Student: What surface does the binder cover on this target, an RNA 2',3'-cyclic phosphodiesterase from Paracoccaceae? Here are the sequences.

Target: MRAFLSLDLPEDLRDPLGAMIGGLRAGRAVPRENLHITLSFLGEQPEDRLQELHGALEPLRLPAPDLRIGGLDWFGPSKARVLAAIVAPVPELVRLHAEVDRRARKLGIRPERRPFRPHVTLVRFRRQMPPDAVAALHRFLAEPPLVRVPVLPATGVSLQASTLSPDGARYDALAAYPLF

Starting binder: PRFLDNFRRLLKRMLPVLKRDPRAYRFAKREYRRAKRIKSPRAQRREMRKFVRRMHKYMRRNPELKRQLREAFR

Tutor: It covers the target's C-terminal strand and tail, from D172 to F180, with a helix bearing H54 and E58 on one side and the acidic E11 and D12 on the other. All the structures and changes in binding here come from computation, not measurement.

Student: The starting design is our baseline. What does R13L do in the binder's first helix?

Tutor: Predicted affinity falls sharply. Binder R13 sits near target R61, so removing a positive charge might seem useful, yet the leucine variant has no dependable pose. The contacts don't explain this.

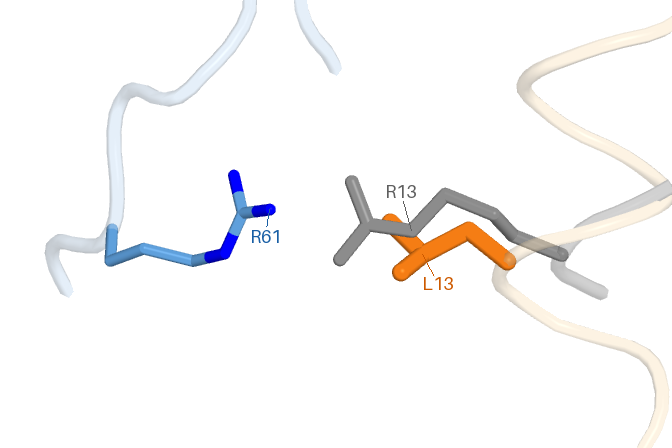
R13L laid onto the baseline pose near target R61, with the old side chain gray, the new one orange and target residues blue. Throughout, dashed lines are the polar contacts of just the one model drawn; the discussion ignores those that don't recur across predictions.

Student: And R13Y?

Tutor: That is also a large predicted loss. Tyrosine could in principle stack against target R61, but the complex cannot be modelled confidently.

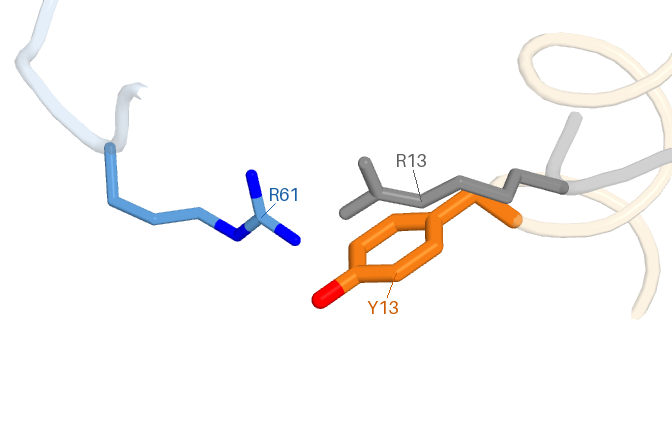
R13Y laid onto the baseline pose near target R61.

Student: What about M48R, M59I and R60H together, in the third helix?

Tutor: Computed binding goes down. In the baseline, binder M48 rests on target A176, binder M59 on target F180, and binder R60 forms a salt bridge with target D12. The variant's pose is uncertain, and no single replacement can be blamed.

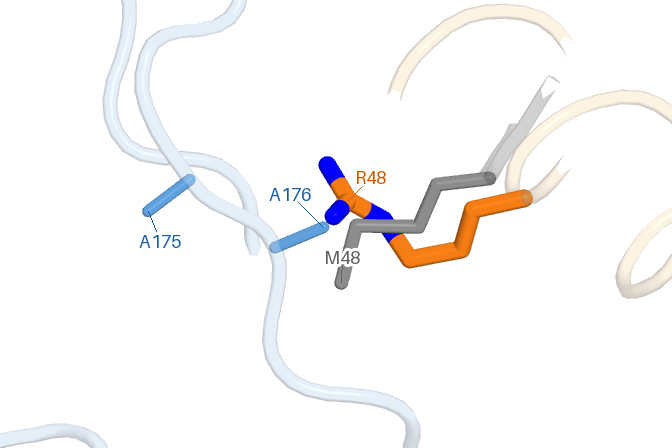
M48R beside target A175 and A176.

Student: How does R70I fare in the fourth helix?

Tutor: It is expected to hurt. The arginine lies against target F180 and hydrogen-bonds to its backbone. Isoleucine's side chain cannot make that bond, which may be why no clear pose emerges.

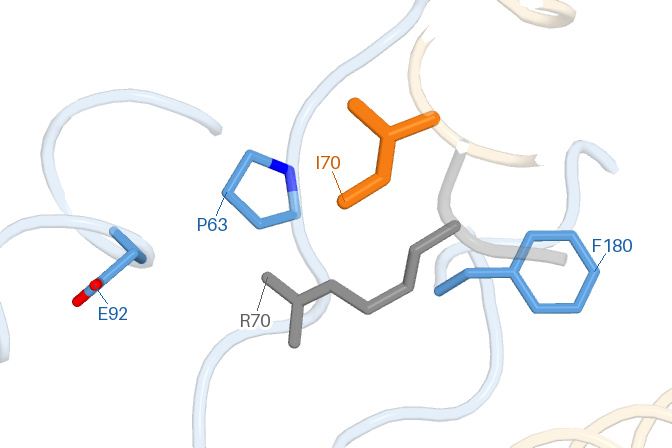
R70I with target P63, E92 and F180.

Student: What happens with R13M?

Tutor: Computed binding drops steeply, again without a reliable pose. Leucine, tyrosine and methionine differ in shape but are all uncharged, so the arginine's charge or polarity may matter despite the neighboring target R61.

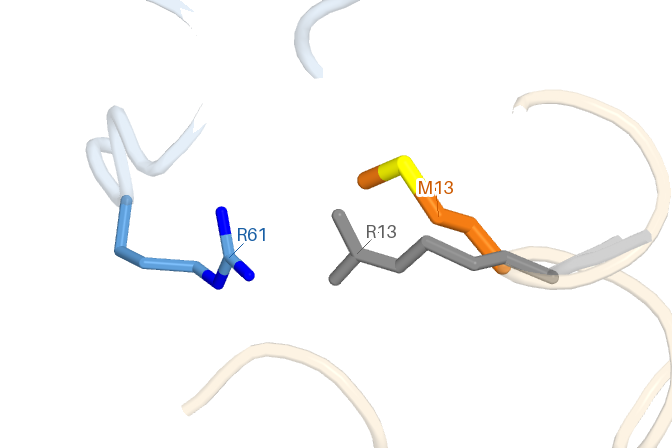
R13M laid onto the baseline pose near target R61.

Student: And K66W, in the fourth helix?

Tutor: It brings a large predicted loss. The lysine has no persistent contact with the target, and the tryptophan variant cannot be placed with confidence, so contacts offer no explanation.

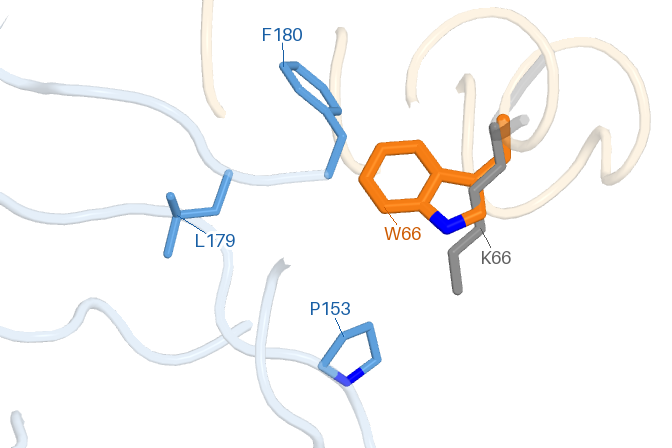
K66W laid onto the baseline pose near target P153, L179 and F180.

Student: What does N6E do in the first helix?

Tutor: Predicted affinity stays about level. The asparagine touches target H54 and hydrogen-bonds to the backbone of target A176. Glutamate bonds to H54 instead but approaches the like-charged target E58, so the effects may cancel. The baseline is still the starting design.

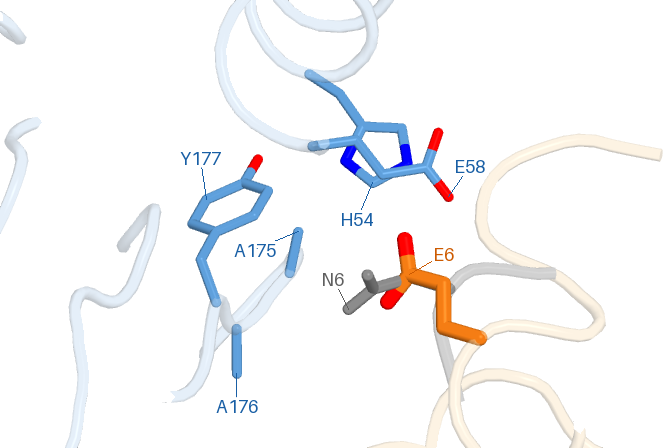
N6E among target H54, E58 and A176.

Student: How about R70N?

Tutor: Predicted affinity falls a long way, and the pose is uncertain. Asparagine can donate hydrogen bonds, but it is short, like isoleucine. Both results suggest that engaging target F180 takes arginine's reach or charge.

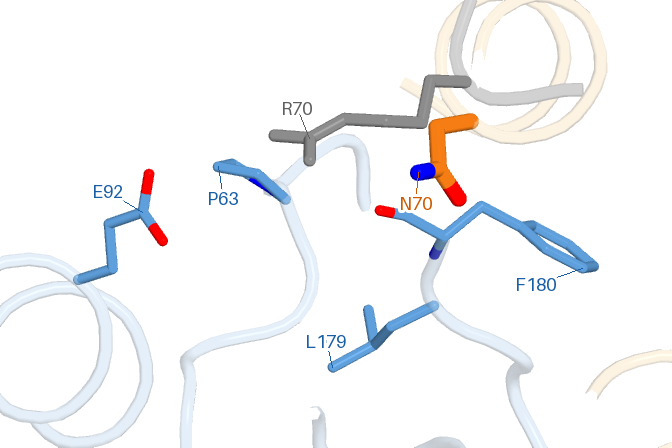
R70N laid onto the baseline pose near target P63, E92 and F180.

Student: What comes of R2F, in the binder's N-terminal loop?

Tutor: A predicted gain, making this variant the baseline. The arginine lay against target Q51, while the phenylalanine only grazes target Q51 and L174. The pose shifts, bringing binder M48 onto target P178 and binder F73 onto target R61, while binder F3, N6 and R45 give up some packing. The benefit may come from this repositioning more than from the ring's own contacts.

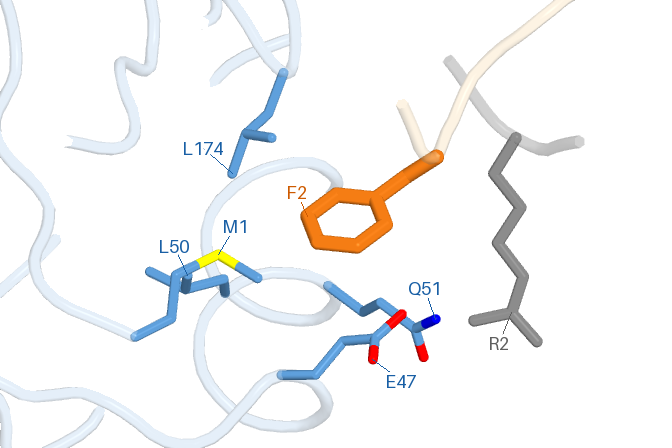
R2F near target L50, Q51 and L174, with the old binder laid onto the new pose.

Student: And R54E, in the third helix?

Tutor: Computed binding goes down. Neither side chain makes lasting contact with the target, so the interface doesn't account for it. Reversing the charge might affect the binder itself.

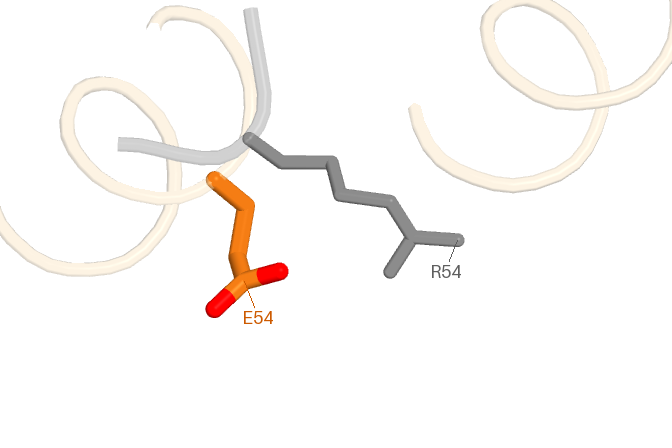
R54E, with no target residue close enough to be drawn.

Student: What about R45L, in the same helix?

Tutor: Little change is predicted, so it is not kept. The arginine forms a salt bridge with target D172 and a hydrogen bond to the backbone of target A173. Leucine gives those up and lies along target A173, L174 and A175, while binder R49 gains a salt bridge with target D8. The new contacts seem to offset the lost ones.

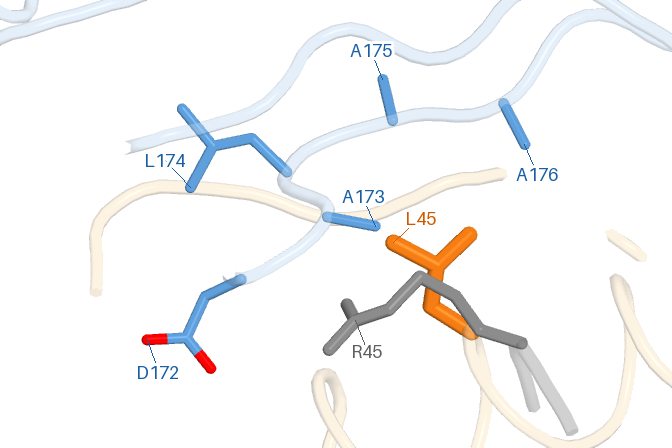
R45L beside target D172, A173, L174 and A175.

Student: What does R9D do in the first helix?

Tutor: It is expected to hurt badly. The arginine forms a salt bridge with target E58, and aspartate would put a negative charge opposite that acid. This is a plausible cause, though the variant has no trustworthy pose to confirm it.

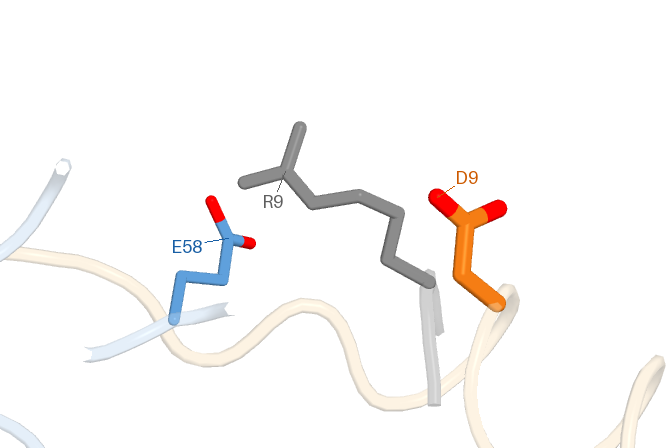
R9D near target E58.

Student: How does R53E fare in the third helix?

Tutor: Predicted affinity rises, and the replacement joins the baseline. The arginine formed a salt bridge with target E11 in the starting design, but hardly reaches it after R2F. Glutamate settles against target P10 and E11 and hydrogen-bonds to the backbone of target E11 and D12. These begin a helix, where free backbone NH groups suit a carboxylate, which probably outweighs repulsion from D12's side chain. Binder R42 also gains a salt bridge with target D172.

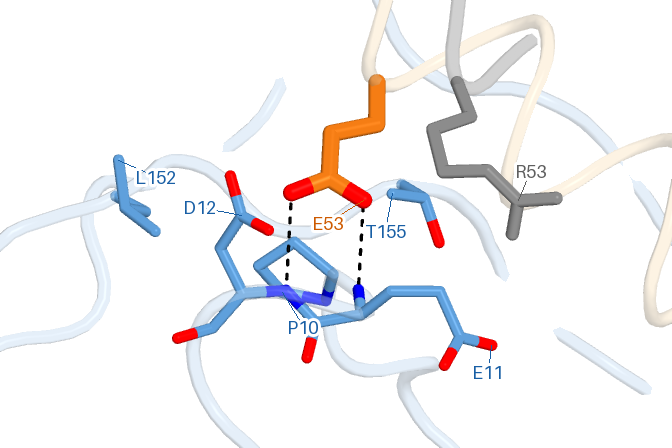
R53E beside target P10, E11 and D12.

Student: And E53H at that position?

Tutor: That gives a predicted loss, so the glutamate stays. Histidine only brushes target E11 and D12, the backbone bonds disappear, and the pose shifts. Together with the arginine, this suggests that the site favors a good hydrogen-bond acceptor.

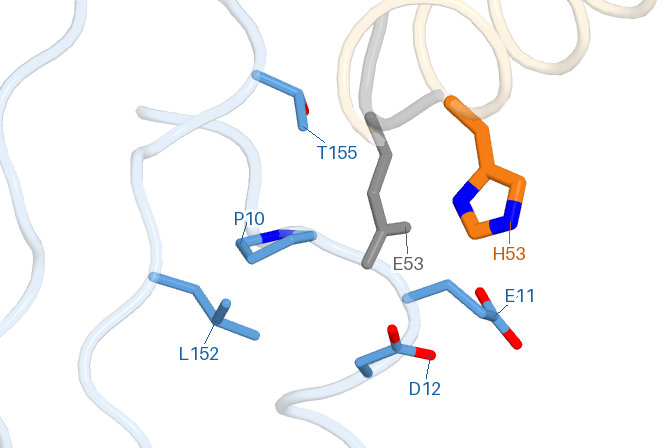
E53H beside target P10, E11 and D12.

Student: What happens with R49N, one helical turn away?

Tutor: Computed binding goes up, and this becomes the baseline. The arginine had a salt bridge with target E11 but sat close to the positive target R14. Asparagine fits against target D8 and T155 and hydrogen-bonds to both, while binder V52 regains target P178 and binder R45 meets target A176. A short, neutral side chain probably avoids the repulsion and lets the helix sit snugly.

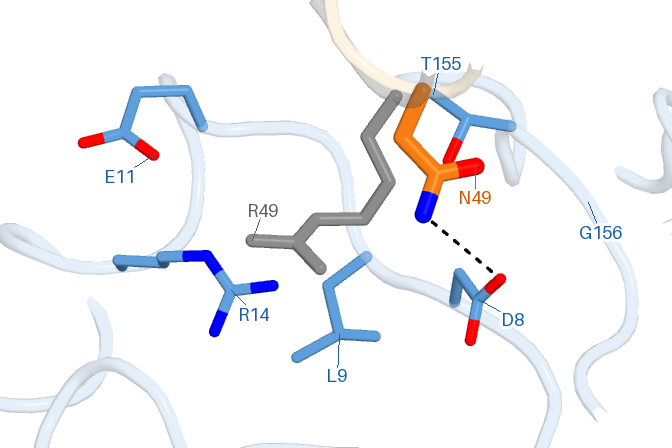
R49N among target D8, E11, R14 and T155.

Student: What about F3G, N6I and F73Y together?

Tutor: They are expected to help, and all three are kept. In the N-terminal loop, glycine gives up the phenylalanine's packing on target H54, L174 and A175. In the first helix, isoleucine lies against target E58 and Y177, where asparagine made only glancing contacts. In the fourth, tyrosine keeps the backbone bond to target R61 and the contact with target F180, adding another hydrogen bond to R61 and packing on target R61 and P178. Their separate contributions are unknown.

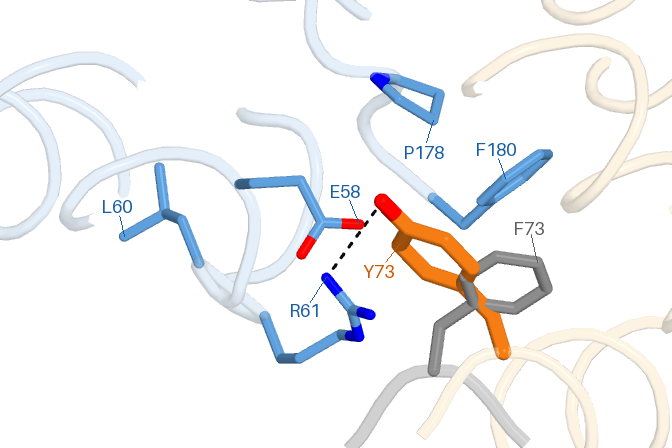
F73Y with target R61, P178 and F180.

Student: Which design comes out best overall?

Tutor: That variant, which carries R2F, F3G, N6I, R49N, R53E and F73Y. Its predicted affinity is far above the starting design's, and its interface is modelled with confidence.

Final binder: PFGLDIFRRLLKRMLPVLKRDPRAYRFAKREYRRAKRIKSPRAQRREMNKFVERMHKYMRRNPELKRQLREAYR

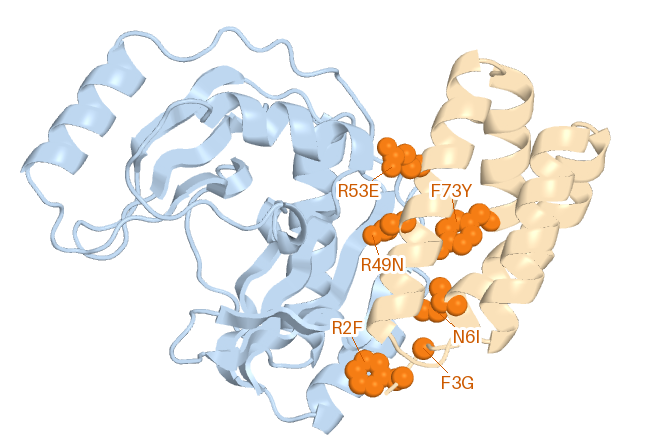
The final complex, with the target pale blue, the binder pale orange and the side chains that differ from the start as orange spheres.

Student: So what does this target want from a binder?

Tutor: The predictions favor a hydrophobic cradle for target P178 and F180, built from binder L10, M14, M48, V52, M55, M59 and Y73. They also favor an aromatic ring at binder position 2, which in the final model lies against target L50, H54, L174 and A175.

Around that core, the favored binder residues are R9 opposite target E58, R70 reaching the backbone of target F180, a short polar N49 for target D8 and T155, and E53 accepting bonds from the backbone of target E11 and D12. Binder position 45 tolerates arginine or leucine.

The predictions argue against acids at binder positions 9 and 54, shorter side chains at 70, histidine at 53, tryptophan at 66 and hydrophobic replacements for binder R13, even though that arginine sits beside another positive charge.